# Editing a minibinder against a DUF6892 protein

The target is a DUF6892 domain-containing protein from Bacillota.

Target sequence: MGKSEMFEDFNFKLVVIEAVLDKEPLFLKELTDLKDKYTNNFEWYSGAGPIVEIKDYLEELTLEMSDLEKIESLCFDGGNEIYHILKPDWDGEDSLFDVLSVEGFQNLKNLKTVDYISMCDPQVLEPFKQAGIKIED

Starting binder sequence: NPPLTAAEREATIARLLELYEELFAVVARKKRAEYGPNPASEEEQEAIAREKTSLRDQIEMLRERLEQ

Modelled complex:
Amino acid sequence: MGKSEMFEDFNFKLVVIEAVLDKEPLFLKELTDLKDKYTNNFEWYSGAGPIVEIKDYLEELTLEMSDLEKIESLCFDGGNEIYHILKPDWDGEDSLFDVLSVEGFQNLKNLKTVDYISMCDPQVLEPFKQAGIKIED
Amino acid sequence: NPPLTAAEREATIARLLELYEELFAVVARKKRAEYGPNPASEEEQEAIAREKTSLRDQIEMLRERLEQ
Repeated sequence: MGKSEMFEDFNFKLVVIEAVLDKEPLFLKELTDLKDKYTNNFEWYSGAGPIVEIKDYLEELTLEMSDLEKIESLCFDGGNEIYHILKPDWDGEDSLFDVLSVEGFQNLKNLKTVDYISMCDPQVLEPFKQAGIKIED
Repeated sequence: NPPLTAAEREATIARLLELYEELFAVVARKKRAEYGPNPASEEEQEAIAREKTSLRDQIEMLRERLEQ
């Protein structure tokens, strides 16, 4: 039903998730509980990749329209909290979180602006421009 | 290096978590210095890179101690 992926690129889904983190999203408690369980008490964390339990949760997460409607802007920034949540020792030197496609952004009915600092080739943002969404850089 | 006691292990894990927070802040600063609307000078970018390298070295040292 609504089980198809709204966003083609998981790394773009992370940008969308970031945009609602401070807006009391429905998933916040579950994500906070996962963070507390795996990040704050993770004594053997080796940095071999994102924390699998959190990554799996976020991949399977269906974002509700009531949360998506709160999004008026997106931020493409290596300082996004979601990256730290997923990989506390991420050092920014790889393409792990680089966005390759913004397909699915049309589900963000109230999106007006995009703040671009990093995390994708600027060409990836072209669909926003074609839709009349303002890119701030 | 001798194995950590339980108390030393707890302190090392707490320090490691603090270093992860510092690394997160430095990564954000580095990317804004390189790609932001007002890029920093090459000197400033290199200084931030050195801060990041120092943090990575400390993190790796503590991880190695925890694995013993």

Every structure and binding outcome here is predicted by computation, and none has been measured.

1. K52R, in the binder's second helix, brings a large predicted loss against the template, meaning the best design so far, here the starting sequence. Like lysine, arginine hydrogen bonds to the backbone of target D91 and forms a salt bridge with target E93. However, the binder shifts, loosening contact between its F24 and target N80 and between its R56 and target D91. The bulkier charged group may keep its partners at the expense of the wider fit.

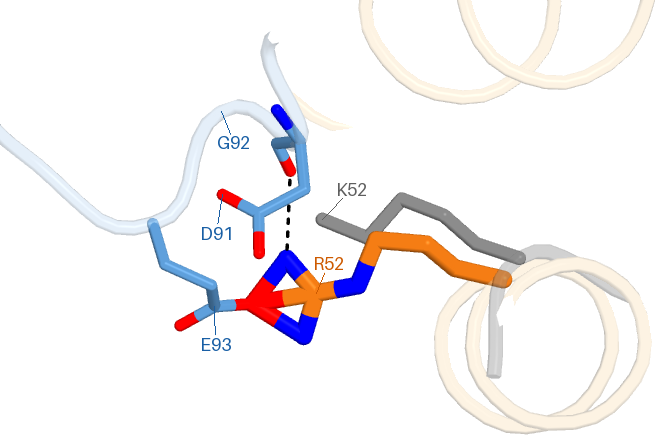
Binder edit K52R, with the old side chain in gray, the new one in orange and target D91, G92 and E93 in blue. The close-ups each come from a single predicted structure, whose polar contacts are dashed; the text follows the consensus of the predictions, so the two can differ.

2. K52E+R63Y is a far poorer predicted binder. Both edits remove positive charges from the second helix, where K52 pairs with target E93 and R63 with target D89, and the candidate has no reliably modelled position on the target. Repulsion between the new glutamate and this acidic loop is plausible, though the effects of the two edits cannot be separated.

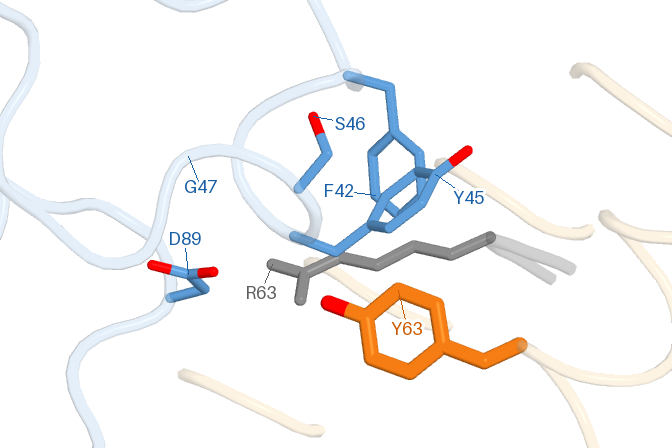
Binder edit R63Y near target F42, Y45, S46, G47 and D89.

3. K30R, in the binder's first helix, underperforms in silico. The original lysine makes a salt bridge with target E93, and so does the arginine. Arginine spreads the same charge over a broader, flatter group, but the contacts do not explain the loss.

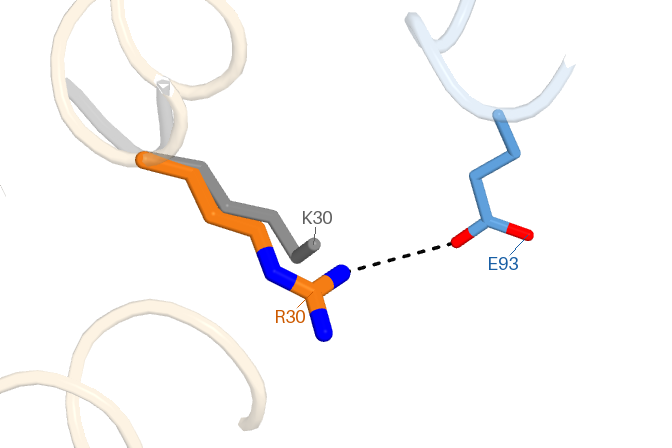
Binder edit K30R beside target E93.

4. With L23N, the result is a predicted loss. The first-helix leucine rests against target D89, whereas the polar asparagine hydrogen bonds to the backbone of target W90. Binder F24 and L66 pick up contacts with target W90 and F42, respectively, but binder R56 loses its salt bridge to target D91, and binder K52 sits less snugly against target E93. The new bond apparently does not repay this disturbance.

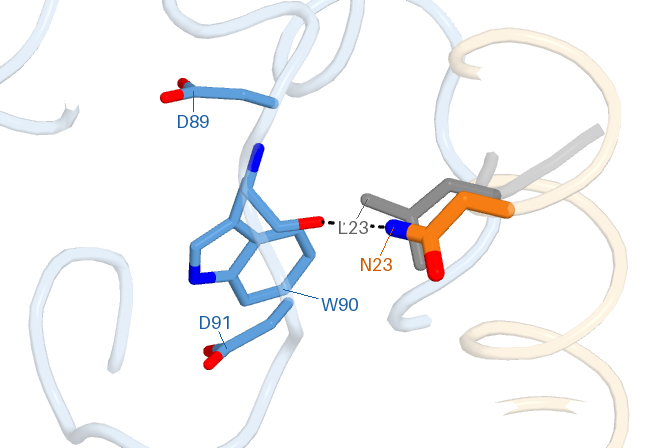
Binder edit L23N with target D89, W90 and D91.

5. I13V leaves predicted binding about the same. Isoleucine, early in the first helix, lies against target E43, while the shorter valine only grazes target N40. The E43 contact therefore seems to contribute little. With no clear gain, the template keeps its isoleucine.

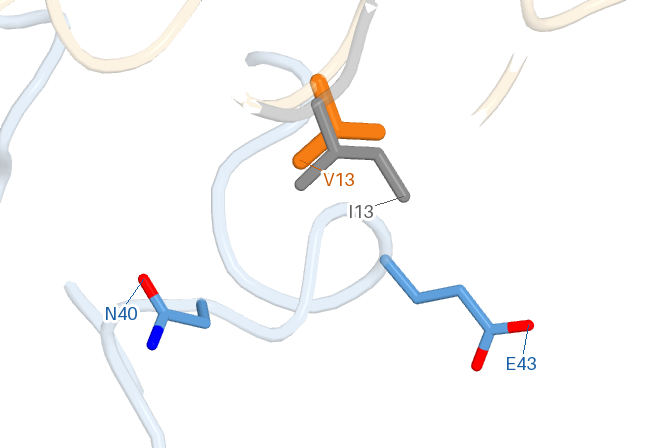
Binder edit I13V near target N40 and E43.

6. I13F+E21K ties with the template in silico. The phenylalanine gives up target E43 for a faint contact with target N40. Farther along the first helix, lysine loses the hydrogen bond that E21 makes to target H84 and only brushes that ring. In this combination, even a charge reversal is tolerated, but neither edit is kept.

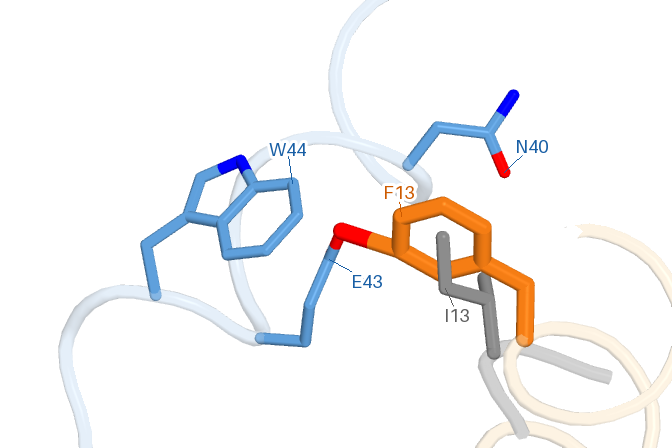
Binder edit I13F with target N40, E43 and W44.

7. E21H gives a poorer predicted binder. Histidine also loses the hydrogen bond to target H84, and this time the binder moves. Its F24 trades target N80 and E81 for G78 and W90, and its L23 leaves target D89. Since the previous candidate does without the same bond at no evident cost, the shift is the likelier cause.

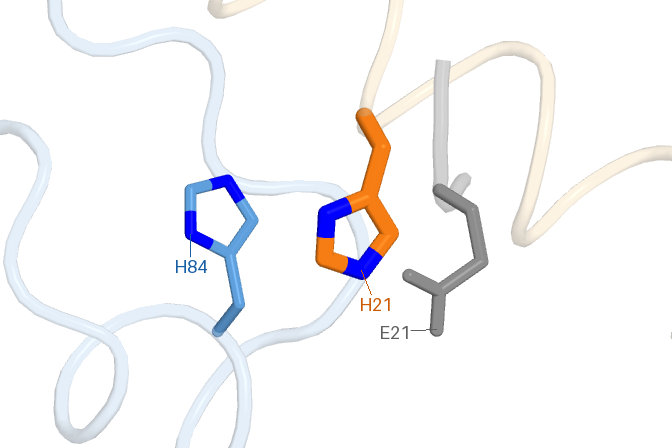
Binder edit E21H beside target H84.

8. E21N+F24L underperforms by a wide margin in silico. Asparagine preserves the hydrogen bond to target H84, though with less packing. In the middle of the first helix, F24 spreads across target G79, N80, E81 and H84, while leucine reaches only G79 and H84. Losing the broad, flat ring is a reasonable explanation, although neither edit is tested alone.

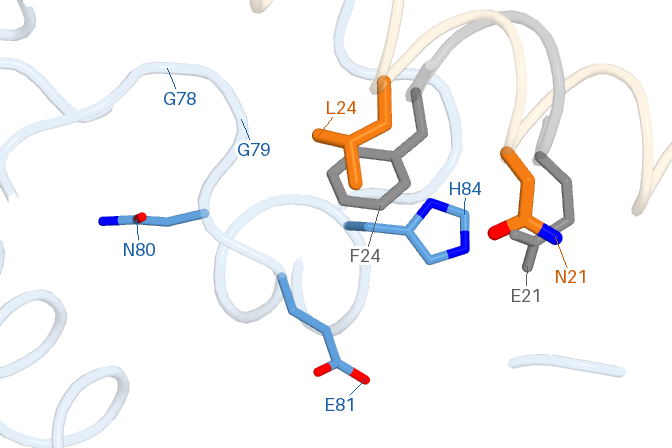
Binder edits E21N+F24L with target G78, G79, N80, E81 and H84.

9. L17V+A28I produces a large predicted loss. In the template, these first-helix residues make only glancing contact, L17 with target T39 and N40, and A28 with target G79. The candidate yields no trustworthy complex. Both new side chains branch close to the backbone, which helices tend to dislike, and isoleucine may also crowd the target's glycine-rich loop around G79.

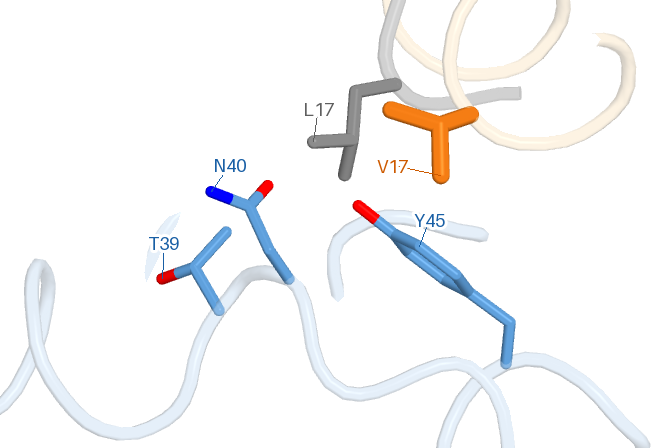
Binder edit L17V near target T39, N40 and Y45.

10. R56L+R63F makes no appreciable difference to predicted binding. The second helix gives up its salt bridges to target D91 and D89: L56 finds no lasting partner, and F63 just skims target F42. Other contacts rearrange, with binder V27 reaching target G92 and binder P37 reaching target Y116 and I117, while binder L23 and Y35 lose packing. The gains may offset the losses, or these bridges may matter little. The template stays unchanged.

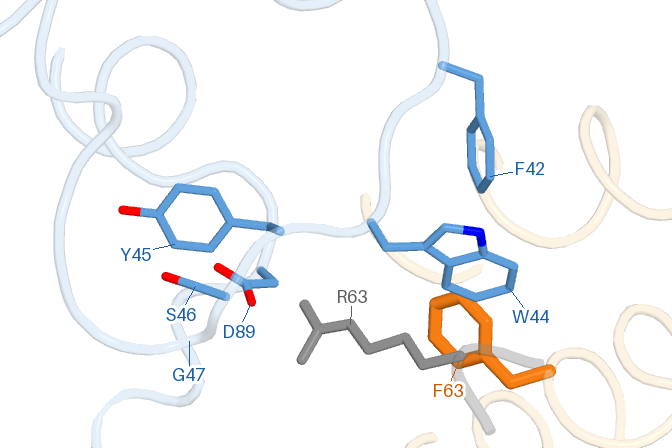
Binder edit R63F with target F42, W44, Y45, S46, G47 and D89.

11. E21T+A28L is a much poorer predicted binder. It replaces the glutamate that bonds to target H84 and the small alanine beside target G79, and no dependable binding arrangement emerges. As in candidate 9, a larger residue at binder position 28 accompanies a steep decline. That suggests limited room, though the threonine could also contribute.

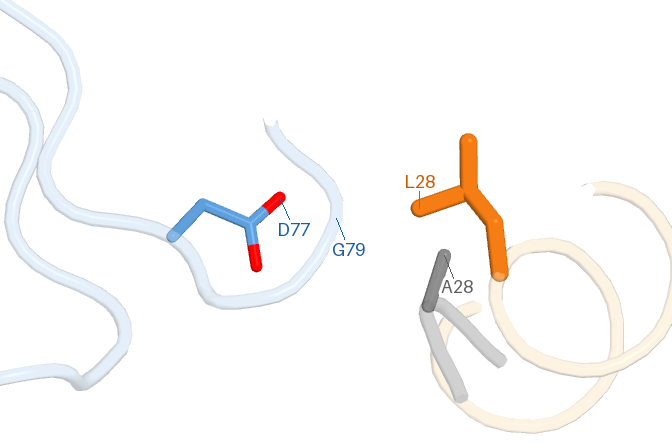
Binder edit A28L near target D77 and G79.

12. R32I performs on a par with the template in silico and is not carried forward. Late in the first helix, arginine forms a salt bridge with target D77 and leans on target I117. Isoleucine keeps only the nonpolar contact with I117, and binder K31 slips away from target W90 and M119. The bridge appears dispensable when a hydrophobic side chain takes over.

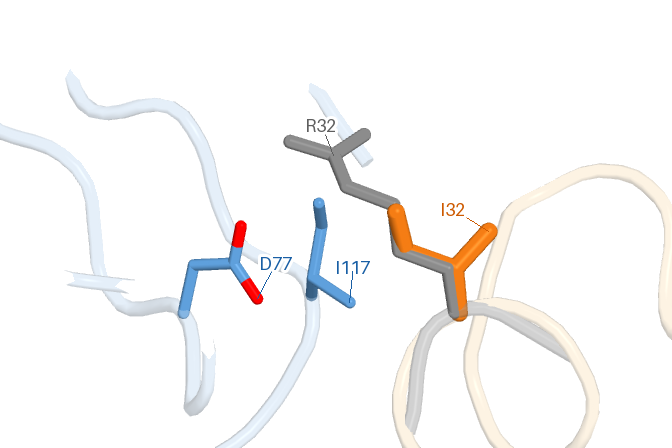
Binder edit R32I with target D77 and I117.

13. R32E causes a large predicted loss. An acid now replaces the arginine that pairs with target D77, and the binder can no longer be placed with confidence. Because neutral isoleucine is tolerated here, the missing bridge is an unlikely explanation by itself. Glutamate probably repels D77 and makes a poor neighbor for target I117.

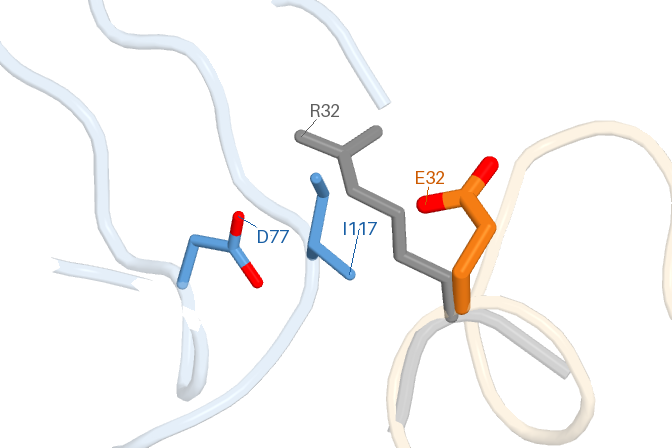
Binder edit R32E, laid onto the template's pose, with target D77 and I117.

14. F24D falls far below the template in silico. The ring that covers target G79, N80, E81 and H84 gives way to a short, charged side chain, and the prediction finds no convincing complex. Aspartate likely costs the binder packing surface while also placing negative charge beside target E81.

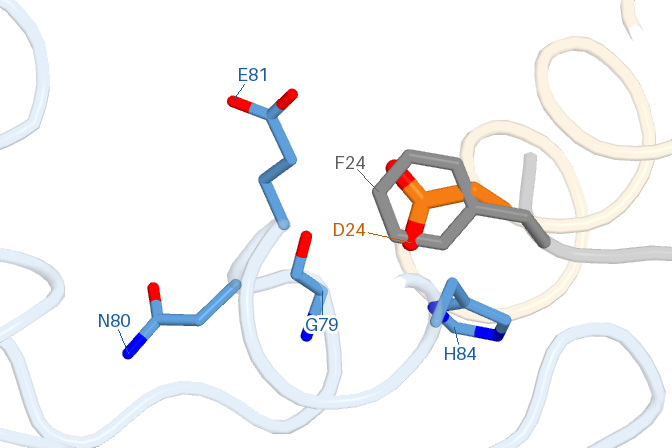
Binder edit F24D with target G79, N80, E81 and H84.

15. For L23F, the outcome is a predicted loss. The larger side chain contacts target D91 instead of D89, while binder K52 and R56 lose their packing against target E93 and D91, respectively. New contacts from binder L17 to target W44 and from binder R63 to the backbone of target Y45 do not make up the difference. L23N disturbs the same pair of basic residues, so leucine may help keep them seated.

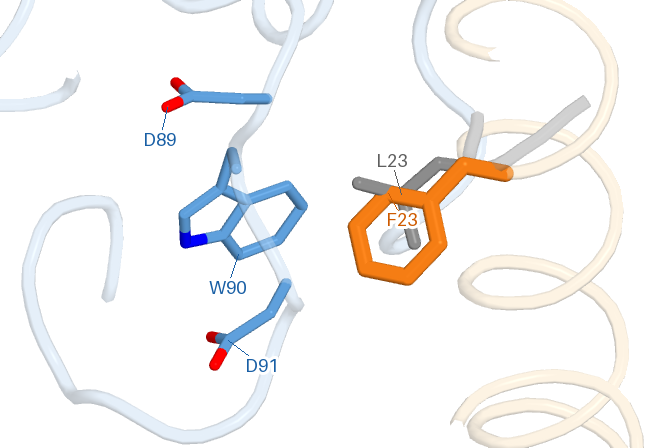
Binder edit L23F with target D89, W90 and D91.

16. A28G outperforms the template in silico and takes its place. Glycine, like alanine, makes only light contact with target G79. Binder F24 actually loses its packing there, and binder K31 loses target W90 and M119, so the contacts do not account for the gain. Glycine usually destabilizes a helix, but removing a methyl group may ease a tight approach to the target loop, which would fit the results with bulkier residues here.

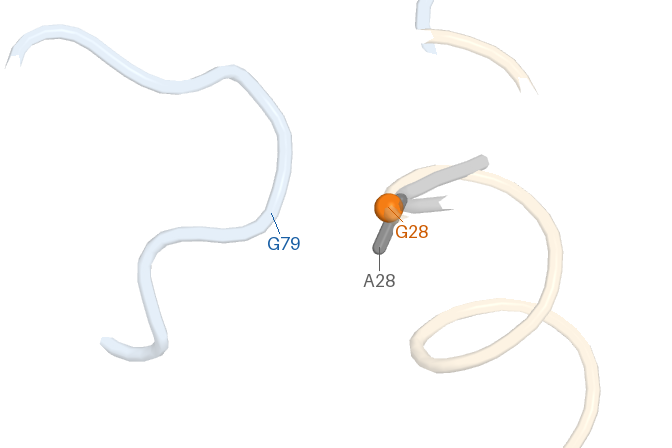
Binder edit A28G beside target G79.

17. F24H+K31F, added to the A28G template, delivers a predicted gain. Histidine keeps a flat ring against target H84, gives up target N80, restores contact with target G79 and hydrogen bonds to target E81. Two helical turns along, phenylalanine sacrifices the lysine's bond to the backbone of target G92, but still lies against target G78 and G92 and extends to W90, S118 and M119. Better polar matching and broader nonpolar packing may both help, and binder I13 also gains contact with target E43. Neither edit can be credited alone, and both enter the template.

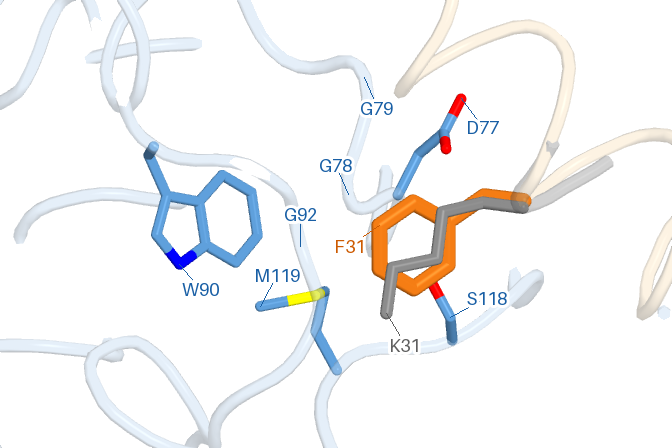
Binder edit K31F among target G78, W90, G92, S118 and M119.

18. L17A, made on the A28G+F24H+K31F template, is about neutral in silico. Leucine has only marginal contact with target T39, whereas alanine settles against target F42, and binder Y20 gains contact with target Y45. The smaller side chain seems to allow local repacking without a net benefit, so the template retains L17.

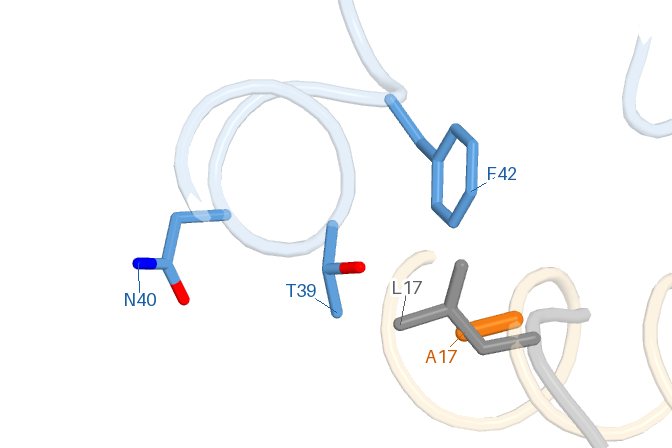
Binder edit L17A near target T39, N40 and F42.

The best design overall carries F24H+A28G+K31F. It is a far better predicted binder than the starting sequence, and its interface is modelled with confidence.

Final binder sequence: NPPLTAAEREATIARLLELYEELHAVVGRKFRAEYGPNPASEEEQEAIAREKTSLRDQIEMLRERLEQ

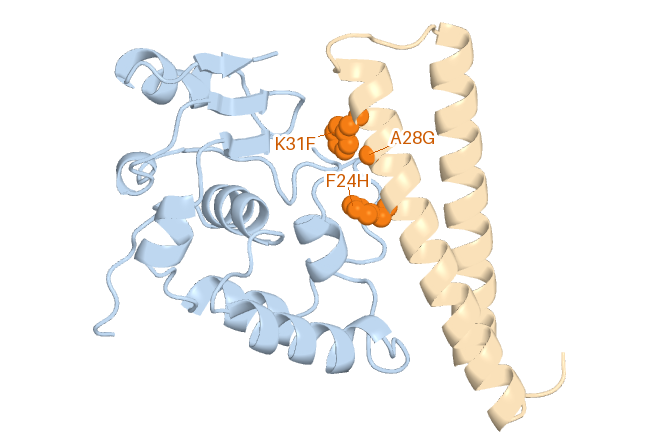
The whole final complex, with the target in pale blue, the binder in pale orange and the side chains changed by F24H+A28G+K31F as orange spheres.

For this target, the predictions favor a first helix that fits closely against the glycine-rich loop. Binder position 24 does best with a flat ring, and in the best design a histidine there lies on target H84 and bonds to target E81. It comes paired with phenylalanine at binder position 31, which covers the patch around target G78, W90 and M119. Between them, position 28 favors glycine, the smallest residue available.

Along the target's acidic loop from D89 to E93, the predictions favor lysine at binder positions 30 and 52, both paired with E93. Charge alone is not enough, since arginine does worse at each. Leucine at binder position 23 is preferred over both asparagine and phenylalanine. There is more freedom at binder positions 13 and 17, and the arginines at 32, or at 56 and 63 together, can give way to hydrophobic residues with little predicted change. Results at binder position 21 are mixed, leaving glutamate, bonded to target H84, as the safer choice.

The main thing to avoid is new negative charge facing the target's acids: every candidate with an acid at binder position 24, 32 or 52 shows a large predicted loss. The predictions also argue against removing the ring at position 24 and, on the evidence of paired edits, against adding bulk at position 28.